Mutational analysis of a minibinder designed against a bacterial acylphosphatase

The target was a bacterial acylphosphatase, a small enzyme that hydrolyses acyl phosphates. The design set against it was a helical minibinder of 74 residues. All structures and outcomes described here were computed, and none was checked by experiment.

Target sequence: MPCLHCIVEGRVQGVGFRYFAENQALALGLSGWVRNLRDGSVETEAEGPREALEQYLAALRRGPAFARVSALRETWSEAEGRLQGFRVERTL

Starting binder sequence: MDVYRRFLREAARIFREYLRRGESPEELARKLLRLMARYLREFEDVDEDELADAAIGGLHFVLAEEARRARERQ

This is the structural model for those sequences.
């Protein structure tokens, strides 16, 4: 089962991005997490069917209103099977 | 359910009322500030910036909800 890791750059913090990502992931049945990084980017990891992960990735590239995604770095790997549910991590 | 998810749901209710009842932006702001003040008072470990971010998350949820309702009426 594939795993998708993304670093999302741009105006992506303070605009509800993590909760947008959670909503997308839950609607797609994905497990994983999303968090803010100190450099202003958003990091996320998700596990699930390839098709669902590709829809998640497309949603991240689009972003919610008020966000501006300037770059997205994606990395695909094999799922470790450790992720259960989807979590929004607090900054700090 | 963590405190920020609870706050998001309450903020979403306030946004929904605003959109459906045509309330003024000032009334919206007052309700949101009261809600934020309550959470900051009642929970020692909550962060104001995290609450604000969750409120915006609530707005995104309501906007998506209203868009779906509009499409379903078409």

The site on the target comprised a loop from Q13 to G16, the following helix with F17, R18, Y19, E22 and N23, and a second loop holding P64, A65 and F66. The strand residues N36 and V88 completed it, together with R90 and T91 near the C-terminus. The binder faced this surface with its first and third helices. A script chose the mutations, and each mutant was built on and compared with the best design so far, here called the template.

1. The first mutant carried H60N, in the binder's third helix. The histidine had hydrogen-bonded to the backbone of target V15 and rested against G16, P64, A65 and F66. Computed binding went up, and the mutant became the template. The asparagine kept the bond to V15 and the contact with P64 but gave up the others, while binder I56 lost touch with target G16. Since the mutant improved despite touching less, a compact amide may have fitted beside the loop more easily than the ring did.

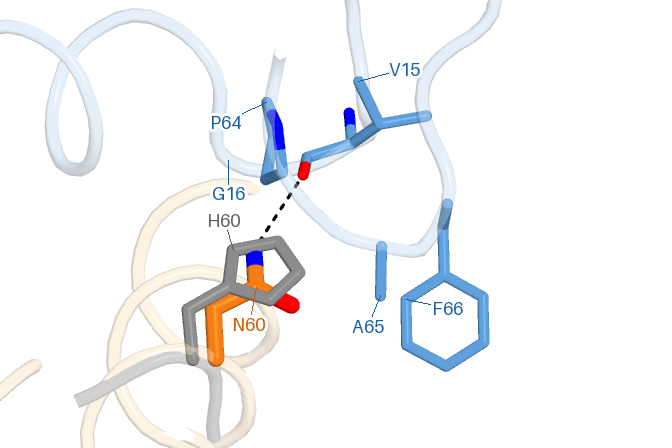
H60N beside target V15, G16, P64, A65 and F66, with the old side chain in gray, the new one in orange and target residues in blue. These views use one predicted model apiece and draw its polar contacts as dashes; only those that persist from model to model count as bonds in the text.

2. P25E replaced a proline in the second helix that had no lasting contact with the target. The ranking was essentially unchanged, and the template was kept. The glutamate also stayed clear of the target, which probably explained the lack of effect.

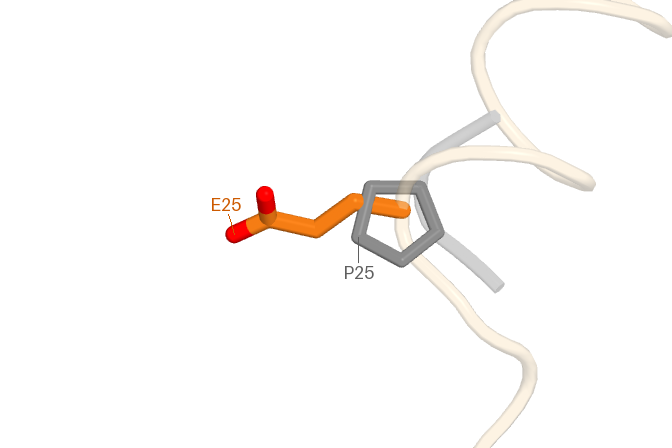
P25E, with no target residue near enough to be drawn.

3. R5E reversed a charge in the first helix, where the arginine had formed a salt bridge with target E22. This mutant ranked far worse and was discarded. It could not be placed on the target with confidence, so its contacts were unknown. A plausible cause was repulsion between the new carboxylate and that of E22.

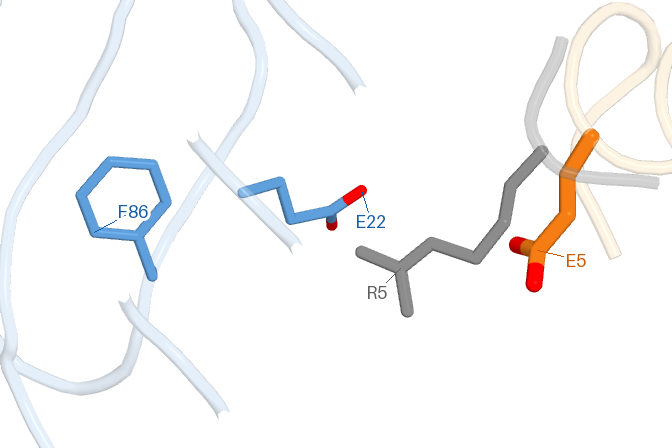
R5E, shown with target E22 and F86.

4. In D49F, phenylalanine took the place of a third-helix aspartate that had not engaged the target consistently. Computed binding rose, and the mutation was carried forward. The ring lay against target G14. Elsewhere, binder D53 gained a hydrogen bond to the G14 backbone, and binder L63 met target F66. Glycine leaves the main chain exposed, and covering it with a flat nonpolar group may have helped to seat the helix along the loop.

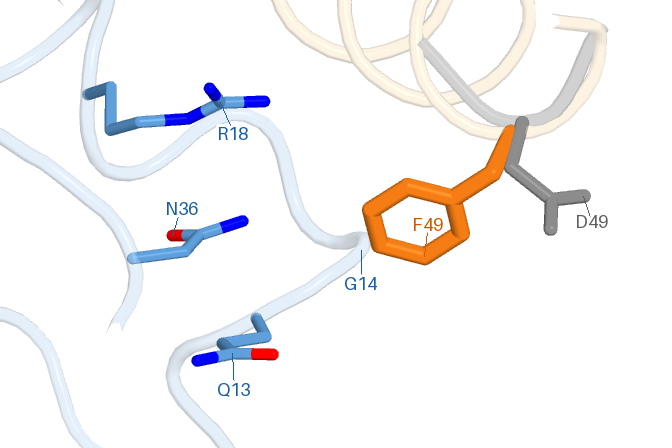
D49F, shown with target Q13, G14, R18 and N36.

5. N60A removed the binder amide that hydrogen-bonded to the backbone of target V15 and touched P64. A large fall in computed binding followed, and the asparagine was retained. The alanine touched only target F66. As a methyl group cannot form hydrogen bonds, the result suggested that a polar link to the target backbone mattered at this position.

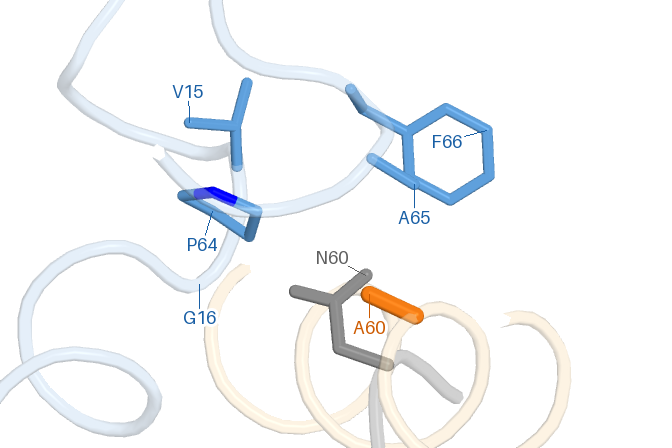
N60A, shown with target V15, G16, P64, A65 and F66.

6. A52F+I56M enlarged one third-helix residue and made another more flexible. Binder A52 had made no persistent contact, whereas I56 had leaned on target V15. The double mutant ranked better and became the new template. F52 only grazed target G14, but M56 reached both V15 and F66. Binder D53 no longer nestled against G14, though it kept its hydrogen bonds, and binder R5 came near the like-charged target R90. Methionine's longer reach across a nonpolar patch offered one explanation, but neither mutation was tested alone.

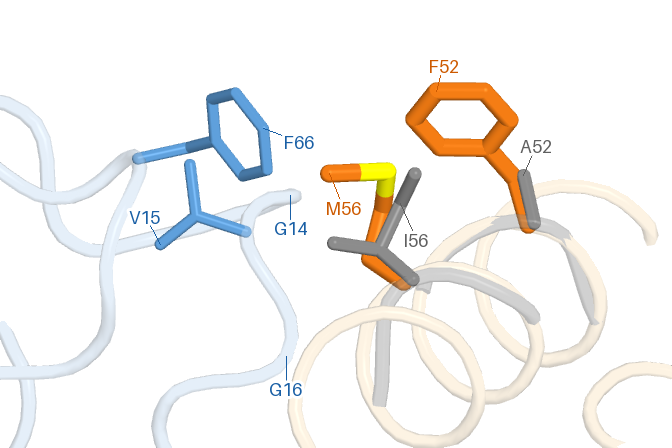
A52F+I56M, shown with target G14, V15, G16 and F66.

7. E72A shortened a glutamate near the end of the third helix that had no regular partner on the target. Computed binding held level, and the mutation was not adopted. The alanine found no partner either, consistent with a position outside the interface.

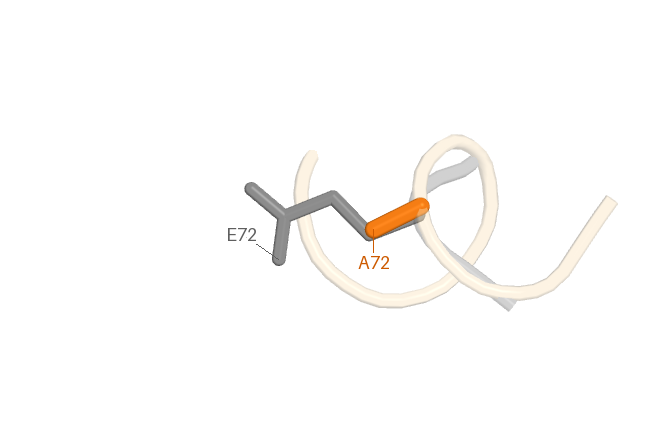
E72A, with no target residue within drawing range.

8. L33E+E72A paired that same mutation with a new charge in the second helix. Neither original residue had been in sustained contact with the target. The mutant ranked about level with the template, which stayed in place. Both replacements remained off the interface, where a change of charge apparently mattered little.

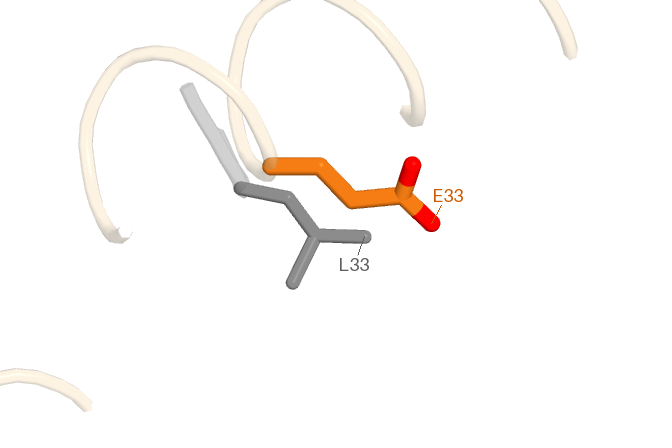
L33E, with no target residue close enough to appear.

9. R5Q+L8P altered the first helix. Binder R5 had paired with target E22 while lying near R90, and binder L8 had rested on target Y19. Computed binding went down, and the pair was dropped. Q5 held no contact, although P8 still met Y19. Target R90 lost a salt bridge with binder D2 and a contact with E50, pairing with binder D45 instead, and binder D53 settled against target G14. Proline may have distorted the helix and shifted these contacts, but its effect could not be separated from the loss of the arginine.

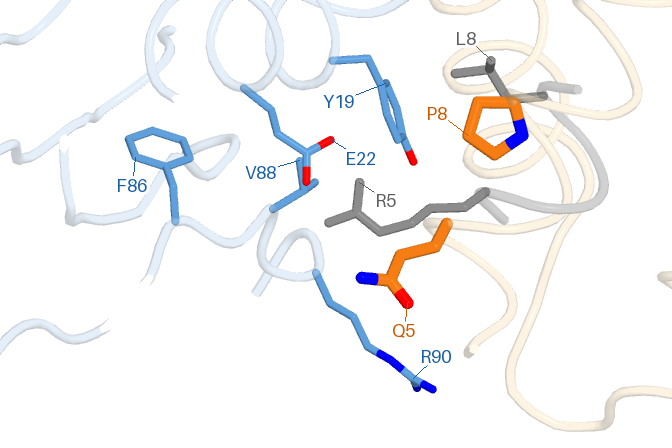
R5Q+L8P, shown with target Y19, E22, F86, V88 and R90.

10. D53Q substituted a longer, neutral side chain in the third helix. The aspartate had hydrogen-bonded to the backbone of target G14, V15 and G16 and formed a salt bridge with R18. The mutant ranked far below the template and was rejected. Of those bonds, glutamine kept only the one to G14, and it lay against G14 and Y19. The wider interface shifted too: binder F49 left G14, N60 lost its bond to V15, and binder Y4 and E50 met target Y19, with R5 reaching target L26. Backbone NH groups beside an arginine make a classic pocket for an anion, so the short carboxylate had probably anchored the binder in a way that the amide could not.

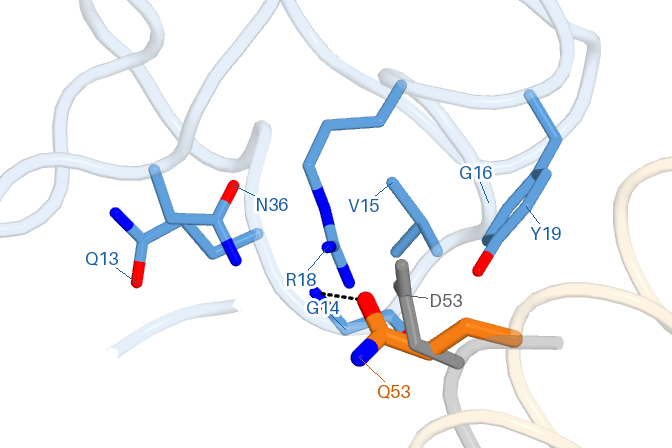
D53Q, shown with target Q13, G14, V15, G16, R18, Y19 and N36.

11. Y4Q+N60H changed a tyrosine that lay against target R90 and restored histidine in place of the asparagine that contacted target V15 and P64. There was no appreciable change in computed binding, so the template stood. Q4 merely brushed target Y19 and R90, and binder D2 lost its salt bridge with R90. H60 now hydrogen-bonded to the backbone of target A65 and touched F20 and P64, while binder F61 also reached F20. Histidine thus appeared able to supply a backbone bond of its own, although opposing effects of the two mutations could not be excluded.

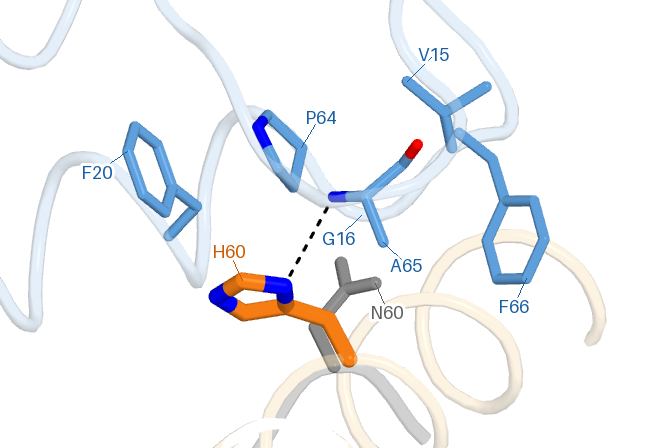
N60H, shown with target V15, G16, F20, P64, A65 and F66.

12. E50L+L63M lay in the third helix. Binder E50 had formed a salt bridge with target R18 and touched R90, and binder L63 had sat against target F66. Computed binding dropped steeply, and neither mutation was kept. The prediction gave no reliable arrangement of the complex. Replacing an acid with a hydrocarbon beside two arginines seemed the likelier cause, as the methionine was a conservative substitution, but this was not tested separately.

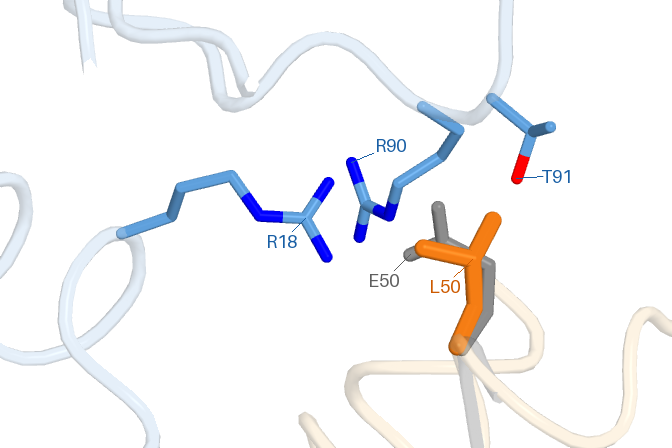
E50L, with the mutant laid onto the template's pose, shown with target R18, R90 and T91.

13. D2S removed an acid near the binder's N-terminus that had formed a salt bridge with target R90. The ranking hardly moved, and the template was left as it was. The serine made no lasting contact, and binder R5 was no longer near R90. Either this peripheral salt bridge was worth little, or relief of the repulsion between the arginines offset its loss.

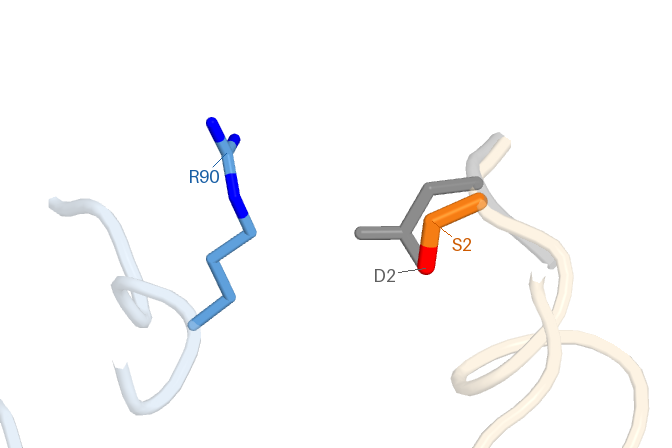
D2S, shown with target R90.

14. R5T+E26A replaced the binder arginine that paired with target E22 and lay near R90, together with a second-helix glutamate away from the interface. Computed binding was about the same, and the template was retained. T5 made only glancing contact with R90, and A26 made none. The salt bridge to E22 therefore appeared dispensable, suggesting that R5E had suffered more from its added negative charge than from the missing arginine.

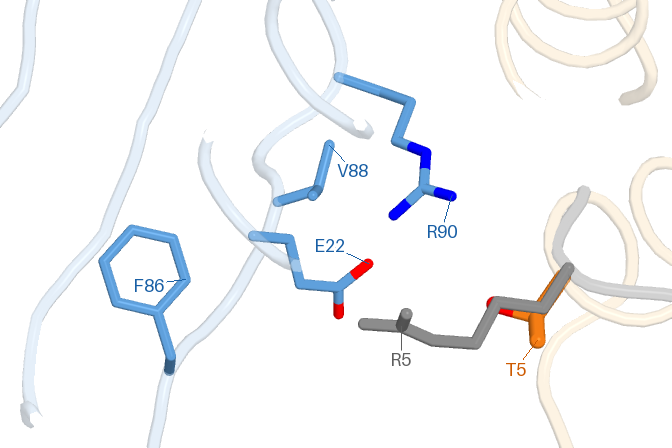
R5T, shown with target E22, F86, V88 and R90.

15. D2V+F61I exchanged the binder aspartate paired with target R90 and a third-helix phenylalanine that skimmed target N23. The mutant ranked neither better nor worse and was not taken forward. V2 had no partner, and I61 touched N23 just as lightly. Binder M1 settled against target Y19 and V88, while binder R5 and E50 drew away from R90. Both mutated positions seemed tolerant, though the new M1 contacts may have masked a small cost.

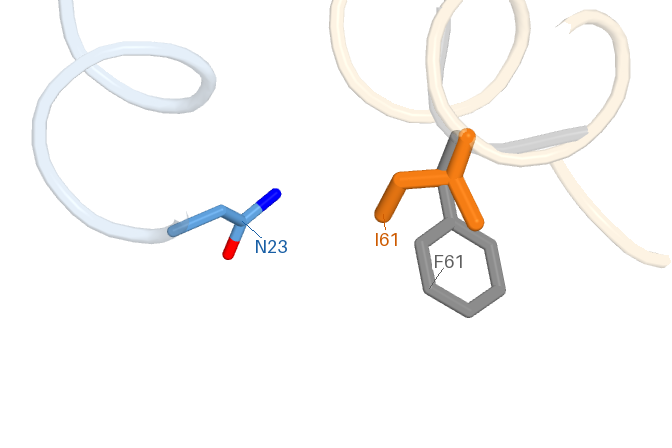
F61I, shown with target N23.

16. L8V shortened the first-helix leucine that rested on target Y19. Computed binding declined, and leucine was kept. The valine still touched Y19, and the only other change was that binder R5 moved away from target R90, so the contacts did not explain the result. Valine may have covered the ring less fully, or its branching near the backbone may have suited the helix less well. Poor helix formation would also fit the earlier mutant containing L8P.

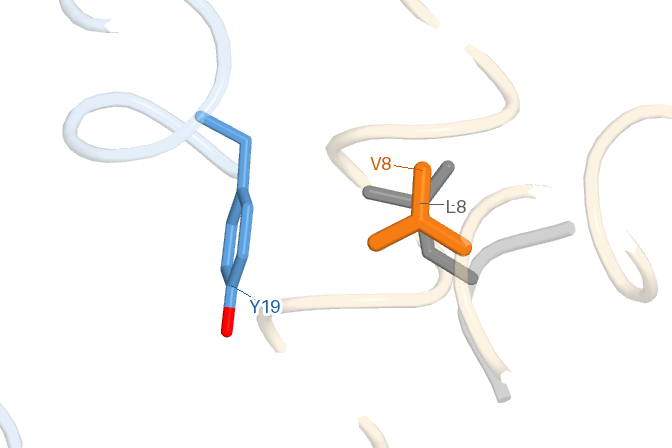
L8V, shown with target Y19.

17. F49S+E50D shrank adjacent residues of the third helix. Binder F49 had covered target G14, and E50 had paired with target R18 and touched R90. This mutant ranked much worse and was set aside. S49 made no consistent contact, and binder D53 lost its hydrogen bond to G14, reversing gains seen with D49F. D50 kept the salt bridge with R18 and hydrogen-bonded to the side chain and backbone of target T91, but no longer touched R90. Loss of the ring was a reasonable explanation, although the shorter acid may have shared the blame.

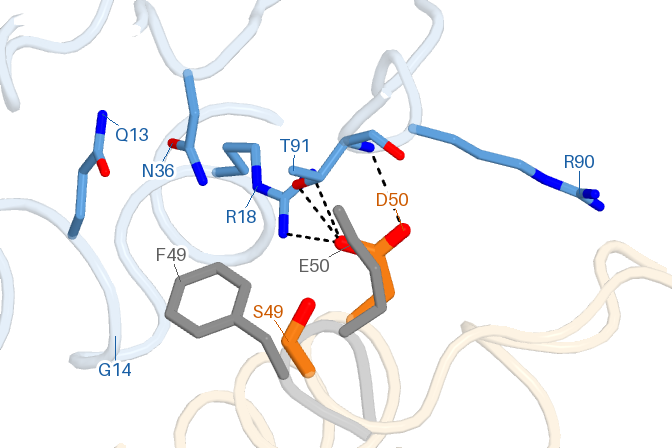
F49S+E50D, shown with target Q13, G14, R18, N36, R90 and T91.

The best design overall was the template established by mutant 6, carrying D49F+A52F+I56M+H60N. It ranked far better than the starting design, and its interface was predicted with confidence.

Final binder sequence: MDVYRRFLREAARIFREYLRRGESPEELARKLLRLMARYLREFEDVDEFELFDAAMGGLNFVLAEEARRARERQ

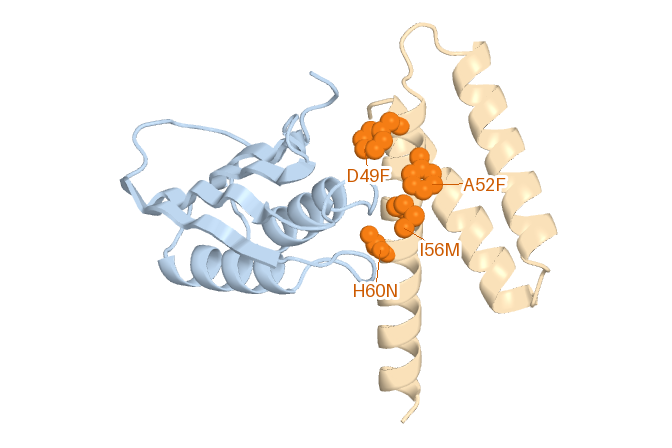
The final complex, with the target in pale blue, the binder in pale orange and the side chains that differ from the start as orange spheres.

Taken together, the predictions favored a binder whose third helix lay along the target's G14 to G16 loop. At its centre they favored aspartate at binder position 53, bonded to the loop backbone and to R18. Position 60 called for a side chain able to hydrogen-bond to the target backbone, with asparagine preferred in the only direct comparison with histidine. An acid at position 50 beside target R18 also appeared valuable, though that position was never changed alone.

Around this polar core, the predictions favored nonpolar cover: phenylalanine at binder position 49 over target G14, leucine at 8 against Y19, and methionine at 56 across V15 and F66, the last supported only together with F52. Binder L59 and L63 also lined target F66, and A54 met Y19. Binder positions 2, 4 and 61 seemed tolerant, position 5 accepted threonine, and mutations at 25, 26, 33 and 72 made no evident difference. The choices to avoid, by these predictions, were an acid at position 5 facing target E22, a neutral replacement for D53, alanine at 60, valine and probably proline at 8, and probably also the loss of the ring at 49 or the charge at 50.